# Varying a helical minibinder against an anti-sigma factor antagonist

A serine stands where a loop runs into a helix on the anti-sigma factor antagonist from Actinoplanes, with an aspartate beside it and hydrophobic side chains nearby. A 91-residue minibinder was modelled against this surface.

Target sequence: MLPAPLWSAQVAAHDHTHTVTITGELDLHGADALRLLLIAELDTGDLSTVIADLADVTFLDSAALGALIRAYQHADDTGRQFLVRNPSRPVQRILEITGVNDILNPPADIKE

Starting binder sequence: HRRRRRRSEEERRVIRLANRIMLKFFEELREYRERRGRESRRELRRYLDFIYDLSEEGQRLGLAELAGRGVTEEEIYEILRRKTEDFIASA

A model of the two together, with the target as the first chain:
Amino acid sequence: MLPAPLWSAQVAAHDHTHTVTITGELDLHGADALRLLLIAELDTGDLSTVIADLADVTFLDSAALGALIRAYQHADDTGRQFLVRNPSRPVQRILEITGVNDILNPPADIKE
Amino acid sequence: HRRRRRRSEEERRVIRLANRIMLKFFEELREYRERRGRESRRELRRYLDFIYDLSEEGQRLGLAELAGRGVTEEEIYEILRRKTEDFIASA
């Protein structure tokens, strides 16, 4: 029997955007479940964008990063958008070191 | 309680060790990509697939170290280094 996960997620839908708010520690033990959750949200019908809100994520390792990458690739393959937002400093550093920050966490699109 | 906490700390140590080694190679790969300049959609996909595969290999090697199967930190480093060099050479 596996211990309880160190992370949780809550989904909120607004128009064609689903925001998945993630809390806790994301590592190899939760990476598969995270990937499947994000892909399931991306496969929801009337939707164009899934946002993973990382504000309450306190740890993220390379396996969890892989889950985010797979979600991005799935969105790209299906004509949808996947983004991450609000990474903490440690998480932001990982996104920058791996060179995927510009892809996963691009600057907000501001229209005048 | 102490036994459960100690096992969790050992798992955290191994996860953090593997992650630290992989981050070193991820940084080298990022610098390589920046020196190459403009990147096609196909090249980006190849890179993202490699990052995913490298992270899985690193975690597998970290778990082997935890299990005491003779995998050392130095061996983890060299295996991941070789895979990174092969990725760069095959581009």

All structures and verdicts on binding here were computed, and none was checked by experiment.

The binder's first helix ran past that serine, the target's Ser62, and reached the target's Ile94, Ile97 and Thr98. Its second helix lay against the target's Ile69 and paired charges with the target's Arg70, Asp76 and Asp77. Each variant was compared with the parent sequence, meaning the best design so far. All changes were made in the binder.

## Val14Ile, Leu23Ile and Gln59Glu

Together, Val14Ile, Leu23Ile and Gln59Glu were predicted to bind worse. Position 14 had no lasting target contact either way, while position 23 moved from the target's Ile94 to Ile97. Glu59 kept the target's Leu28 and added Ala63, but its negative charge may have been unwelcome near the target's Asp61. No single change could be blamed.

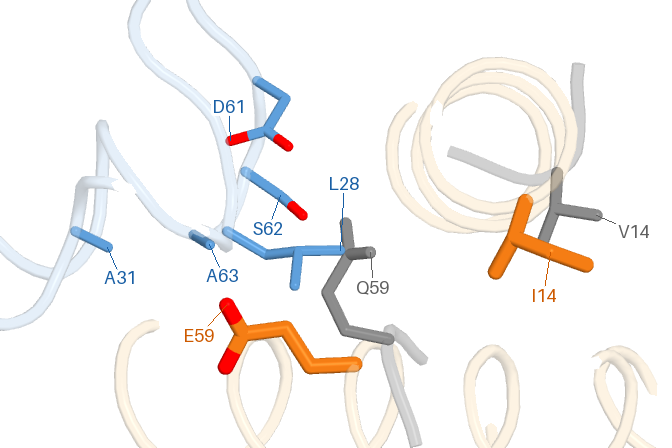
Gln59Glu and Val14Ile with the target's Leu28, Asp61, Ser62 and Ala63, showing old side chains in gray, new ones in orange and target residues in blue. In every panel, a dashed line is a polar contact in that particular model; a bond that most other predictions lack is treated as absent in the text.

## Leu23His

Leu23His underperformed in silico. Leucine had rested against the target's Ile94, whereas histidine found no stable partner. Despite some gains elsewhere, the salt bridge from the binder's Arg12 to the target's Glu25 also disappeared. A polar ring was probably a poor match for this hydrophobic spot.

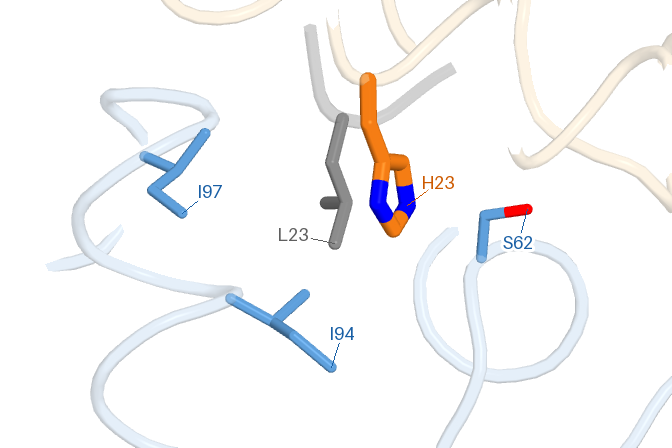
Leu23His with the target's Ser62, Ile94 and Ile97.

## Ser55Gly

Ser55Gly was predicted to boost binding. The serine in helix 2 had pressed against the target's Ser62, and glycine instead hydrogen-bonded to it through the backbone. The binder's Gln59 also gained the target's Asp61. Glycine usually costs helix stability, but here removing the side chain may have allowed a closer approach. This variant became the parent sequence.

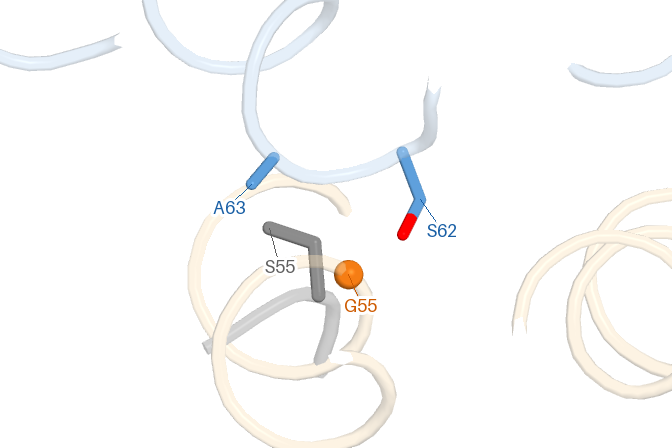
Ser55Gly with the target's Ser62 and Ala63.

## Arg16Tyr, Asn19Gln and Gly55Met

The variant with Arg16Tyr, Asn19Gln and Gly55Met scored far below the parent sequence. Position 16 lost the target's Phe59. Asn19 had hydrogen-bonded to the backbone of the target's Ser62, but the longer glutamine only grazed Ile94. Met55 traded glycine's backbone bond for packing against the target's Ser62 and Leu65. Crowding around that serine was a plausible cause, though the changes were not separated.

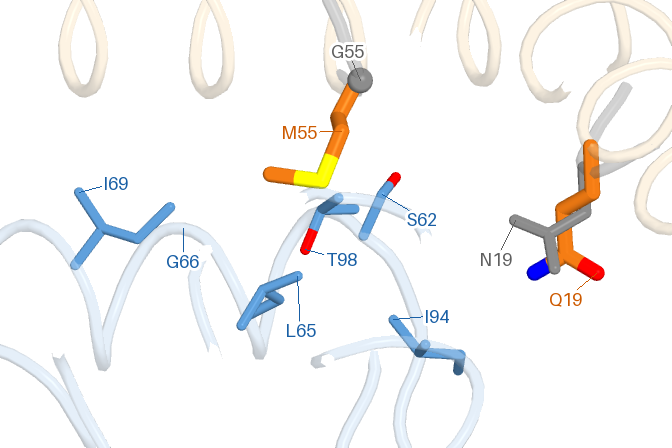
Asn19Gln and Gly55Met with the target's Ser62, Leu65, Gly66 and Ile94, the old binder laid onto the new pose.

## Phe26Leu, Gln59Ala and Asp86Glu

Combining Phe26Leu, Gln59Ala and Asp86Glu was predicted to diminish binding. Phe26 had spanned the target's Ser62 and Thr98, while leucine reached only Thr98. Ala59 held the target's Leu28 but gave up Asp61 and Ala63, and the binder's Gly55 lost its hydrogen bond. Position 86, in helix 3, stayed off the interface, so the smaller side chains were the likelier culprits.

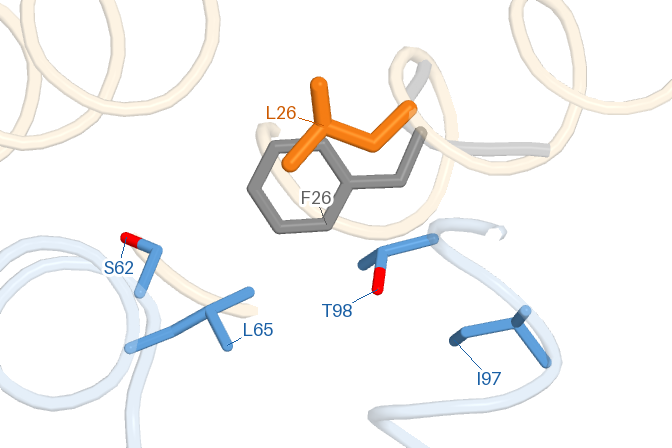
Phe26Leu with the target's Ser62, Leu65, Ile97 and Thr98.

## Ile51Met

Ile51Met left predicted binding about the same. The flexible methionine kept isoleucine's contact with the target's Ile69 and extended to Val100. Helix 1 both gained and lost contacts, which may have offset the extra reach. The change was not adopted from this variant.

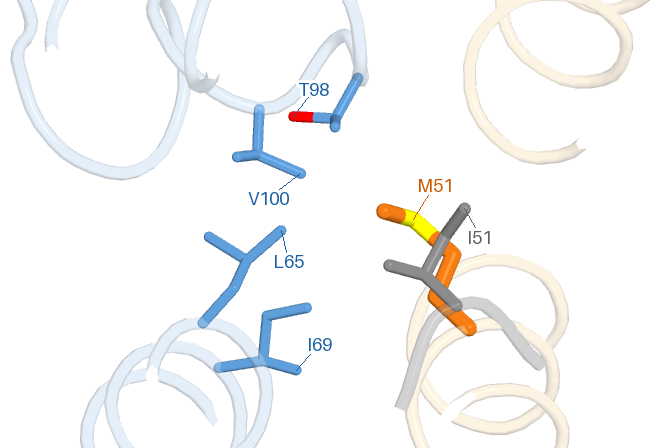
Ile51Met with the target's Leu65, Ile69, Thr98 and Val100.

## Leu44Glu

With Leu44Glu, the design was predicted to bind worse. Glutamate still touched the target's Ile103, as leucine had, and added a hydrogen bond to Tyr72. That bond probably did not repay the cost of drawing a charge out of water and placing it against a hydrophobic residue.

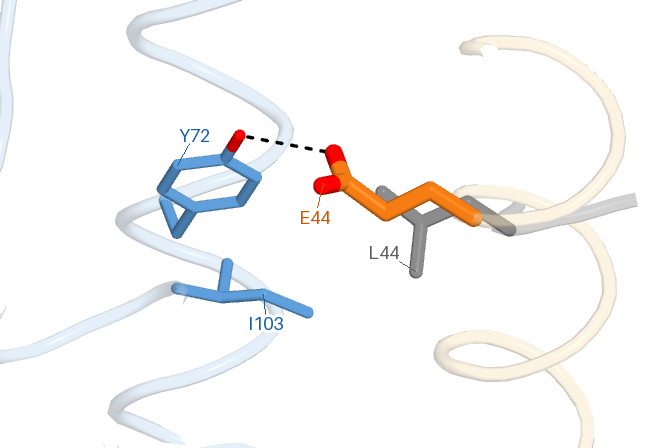
Leu44Glu with the target's Tyr72 and Ile103.

## Lys83His

Lys83His scored about level with the parent sequence and was not kept. Neither residue at this helix 3 position made a persistent target contact, so the interface had little reason to respond.

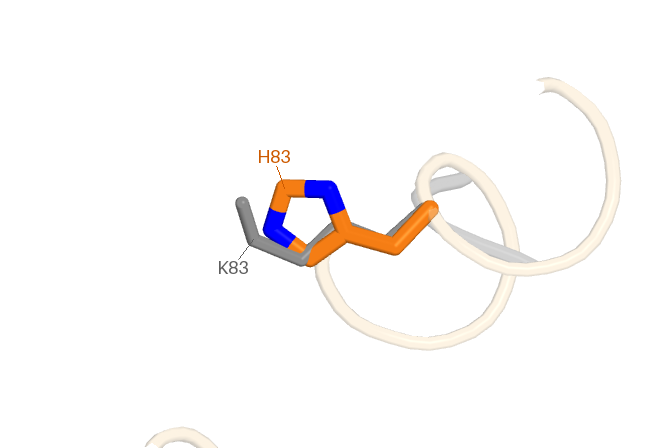
Lys83His, with no target residue close enough to be drawn.

## Arg12Gln, Arg30Glu and Arg45Met

Arg12Gln, Arg30Glu and Arg45Met together were predicted to bind far worse. Position 12 lost its salt bridge to the target's Glu25, and position 45 lost its bridge to Asp77, touching Asp76 instead. Arg30 had hydrogen-bonded to the backbone of the target's Glu96 and Ile97 at the end of a helix. Exposed carbonyls there suit a positive hydrogen-bond donor, and glutamate merely brushed Ile97. Any of these losses could have contributed.

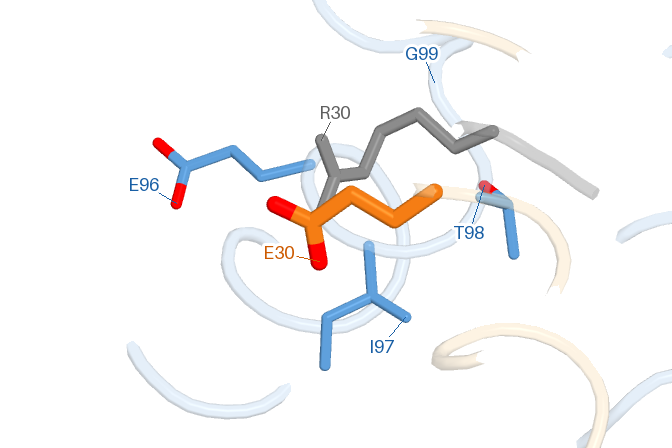
Arg30Glu with the target's Glu96, Ile97, Thr98 and Gly99.

## Arg5Ile, Asp49Leu and Leu63Thr

The set of Arg5Ile, Asp49Leu and Leu63Thr underperformed by a wide margin in silico. Position 5 lost only a faint contact with the target's Leu6. Asp49 had formed a salt bridge with the target's Arg70 and a hydrogen bond with Gln73, neither of which leucine could supply. Thr63 scarcely reached the target's Leu28, where leucine had packed. The losses in helix 2 seemed the likelier explanation.

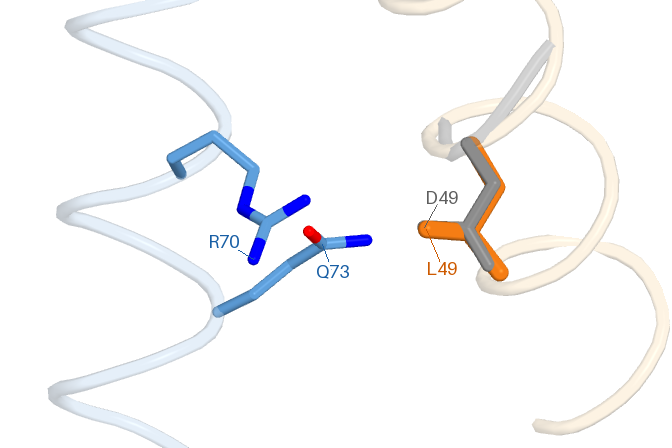
Asp49Leu with the target's Arg70 and Gln73.

## Arg5Lys, Arg45Pro and Ile51Val

Introducing Arg5Lys, Arg45Pro and Ile51Val was predicted to diminish binding. Lys5 let go of the target's Leu6, while Val51 still met Ile69. Pro45 forfeited the salt bridge to the target's Asp77 and, lacking a backbone NH, may have strained helix 2. The binder's Arg30 also lost its hydrogen bonds to the target backbone.

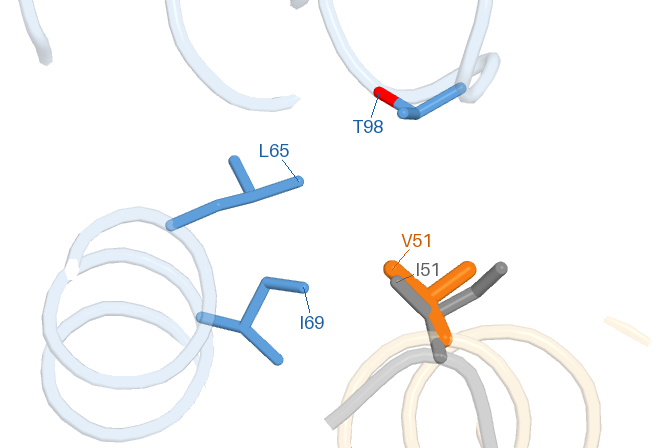
Ile51Val with the target's Leu65, Ile69 and Thr98.

## Gln59Lys

Gln59Lys scored below the parent sequence. Lysine kept the target's Leu28 and formed a salt bridge with Asp32, but abandoned Asp61 and Ala63. The binder's Arg30 lost part of its hold as well. An exposed salt bridge is often worth little in water, and this one apparently did not cover the losses.

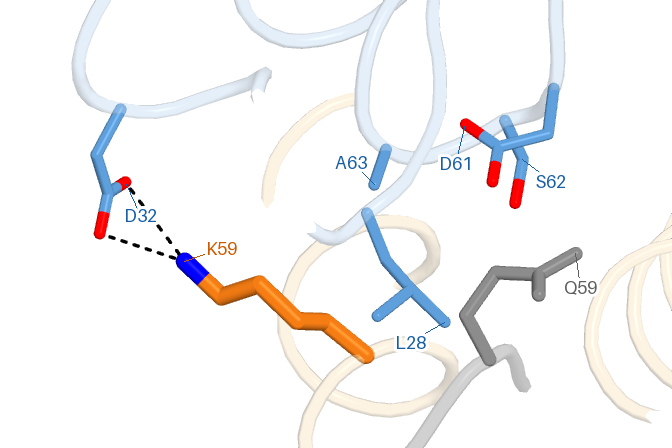
Gln59Lys with the target's Leu28, Asp32, Asp61 and Ala63.

## Glu27Asp, Ile51Val and Asp53Asn

The variant carrying Glu27Asp, Ile51Val and Asp53Asn was predicted to bind worse. Asp27 sat more firmly on the target's Ile97, Val51 retained Ile69, and position 53 still only skimmed Arg70. These contacts did not explain the result well, although the binder's Phe26 slipped off the target's Ser62, as in the previous variant containing Val51.

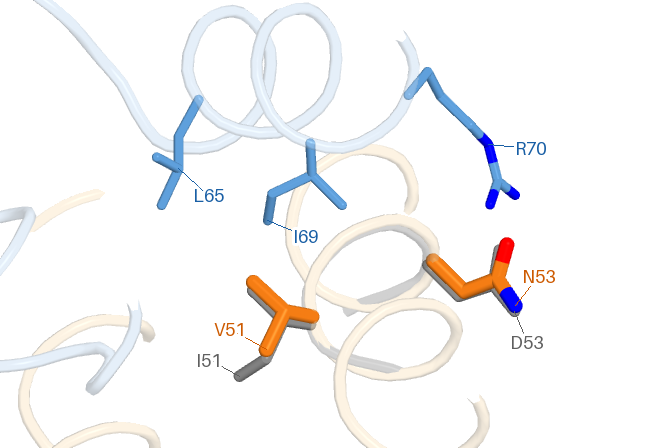
Ile51Val and Asp53Asn with the target's Leu65, Ile69 and Arg70.

## Arg7Gln, Tyr52Phe and Gln59Pro

Arg7Gln, Tyr52Phe and Gln59Pro made little net difference to predicted binding and were not retained. Position 7 lost the target's His29. Phe52 covered the target's Gly66 and Arg70 as tyrosine had, suggesting that the hydroxyl was dispensable. Pro59 kept only the target's Leu28, but a new backbone hydrogen bond between the binder's Gly55 and the target's Ala63 may have compensated.

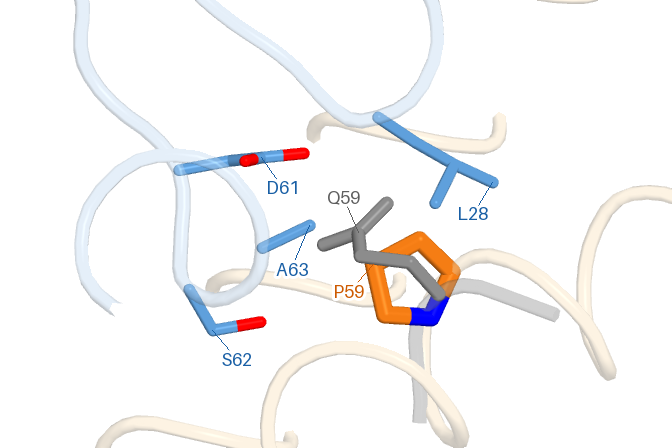
Gln59Pro with the target's Leu28, Asp61, Ser62 and Ala63.

## Arg6Leu

Arg6Leu performed much like the parent sequence in silico and was set aside. Near the start of helix 1, arginine had made no lasting contact, and leucine only grazed the target's own Leu6. Such a glancing touch probably buried too little surface to matter.

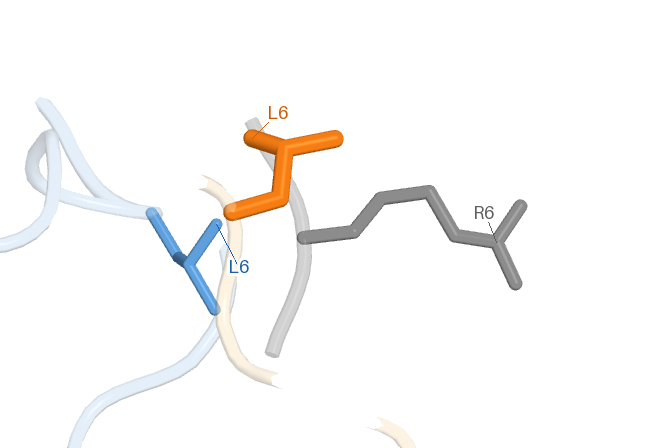
The binder's Arg6Leu with the target's Leu6.

## Ser40Gly, Ile51Met and Tyr52His

Ser40Gly, Ile51Met and Tyr52His together outperformed the parent sequence in silico. Position 40, in a loop, remained clear of the target. Met51 reached beyond the target's Ile69 to Thr98 and Val100. His52 preserved the ring packing on the target's Gly66 and Arg70 and added a hydrogen bond to Arg70, which also gained a salt bridge from the binder's Asp53.

Because Ile51Met alone had been neutral, the gain probably depended on its companions, perhaps through the richer network around that arginine. All three changes entered the new parent sequence.

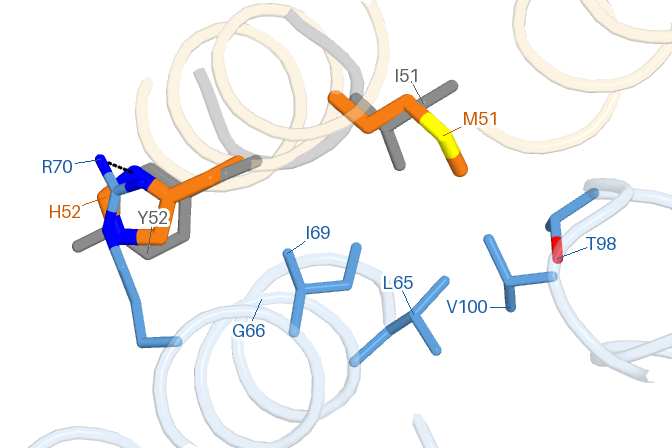
Ile51Met and Tyr52His with the target's Gly66, Ile69, Arg70, Thr98 and Val100.

## Arg12Ile, Arg30Tyr and Leu48Ser

With Arg12Ile, Arg30Tyr and Leu48Ser, the design was predicted to bind far worse. The complex could not be modelled reliably, so the new contacts were unknown. In the parent sequence, Arg12 had paired with the target's Glu25, Arg30 had bonded to the backbone of Glu96 and Ile97, and Leu48 had nestled among Ile69, Tyr72 and Gln73. Replacing these widely spaced anchors at once may have left too little to fix the binder's position.

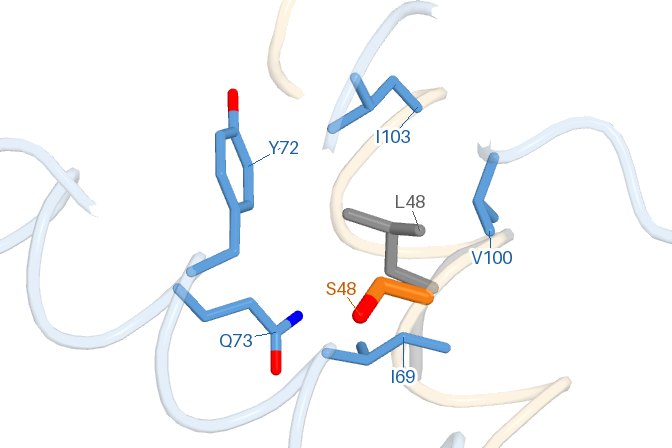
Leu48Ser with the target's Ile69, Tyr72 and Gln73, the variant laid onto the earlier design's pose.

## Arg16Tyr

Arg16Tyr alone left predicted binding essentially unchanged and was not carried forward. Tyrosine lay against the target's Phe59 as arginine had, and both offer a flat surface to an aromatic ring. Although the parent sequence now differed, this suggested that Asn19Gln, Gly55Met or both had driven the earlier drop.

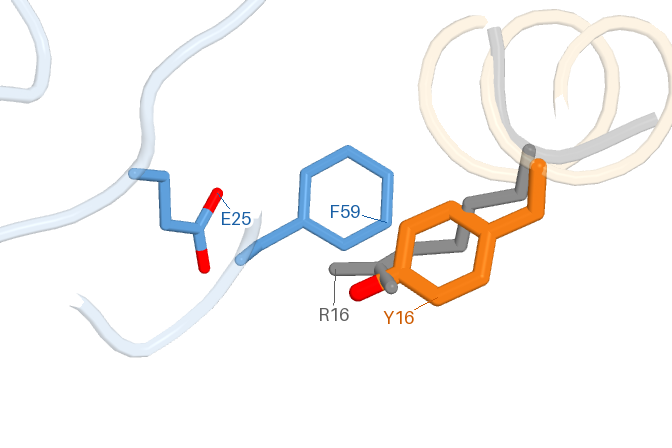
Arg16Tyr with the target's Glu25 and Phe59.

## Arg45Val

Arg45Val was predicted to diminish binding sharply. Arginine had lain along the target's Gln73 and formed a salt bridge with Asp77, whereas the short valine hardly reached Gln73 and offered no charge. Methionine and proline had lost the same bridge, but this isolated change gave the clearest evidence that the position needed arginine's reach and charge.

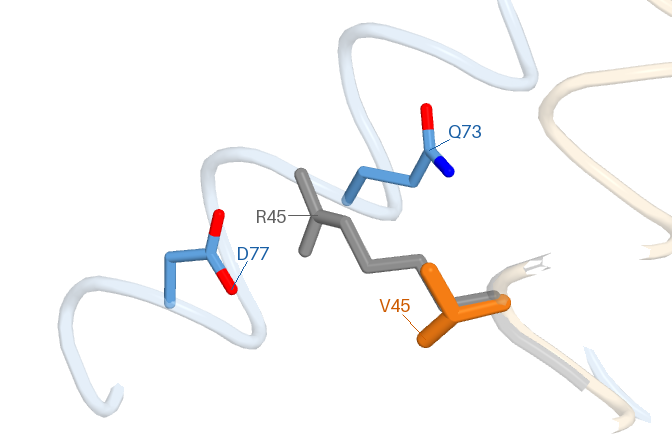
Arg45Val with the target's Gln73 and Asp77.

## The resulting design

The best design carried Ser40Gly, Ile51Met, Tyr52His and Ser55Gly. It was predicted to bind far better than the starting binder, with a confidently modelled interface.

Final binder sequence: HRRRRRRSEEERRVIRLANRIMLKFFEELREYRERRGREGRRELRRYLDFMHDLGEEGQRLGLAELAGRGVTEEEIYEILRRKTEDFIASA

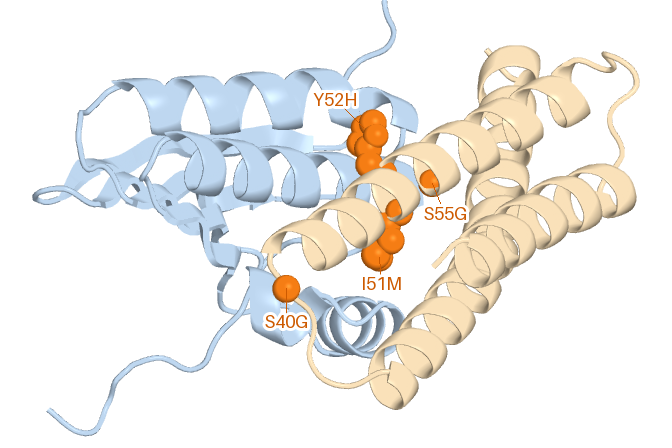
The whole final complex, with the target in pale blue, the binder in pale orange and side chains that differ from the start as orange spheres.

## What this target wants from a binder

Near the target's Ser62, the predictions favored a close backbone approach, with glycine at binder position 55. The best design surrounded that serine with its own Asn19, Phe26 and Gln59, though proline at 59 was tolerated in one combination.

The predictions also favored leucine at binder positions 23 and 44, against the target's Ile94 and Ile103. Leu48 and Met51 covered the target's Ile69, but neither was shown to help on its own.

Among charged contacts, the strongest case was for the binder's Arg45 opposite the target's Asp77. Evidence from combined changes supported keeping Arg12 for the target's Glu25, Arg30 for the backbone of Glu96 and Ile97, and Asp49, His52 and Asp53 around Arg70.

The predictions argued against bulk at position 55, polar groups at the hydrophobic anchors, and giving up established contacts for a new hydrogen bond or salt bridge. Changes at binder positions 6, 16 and 83 offered little either way.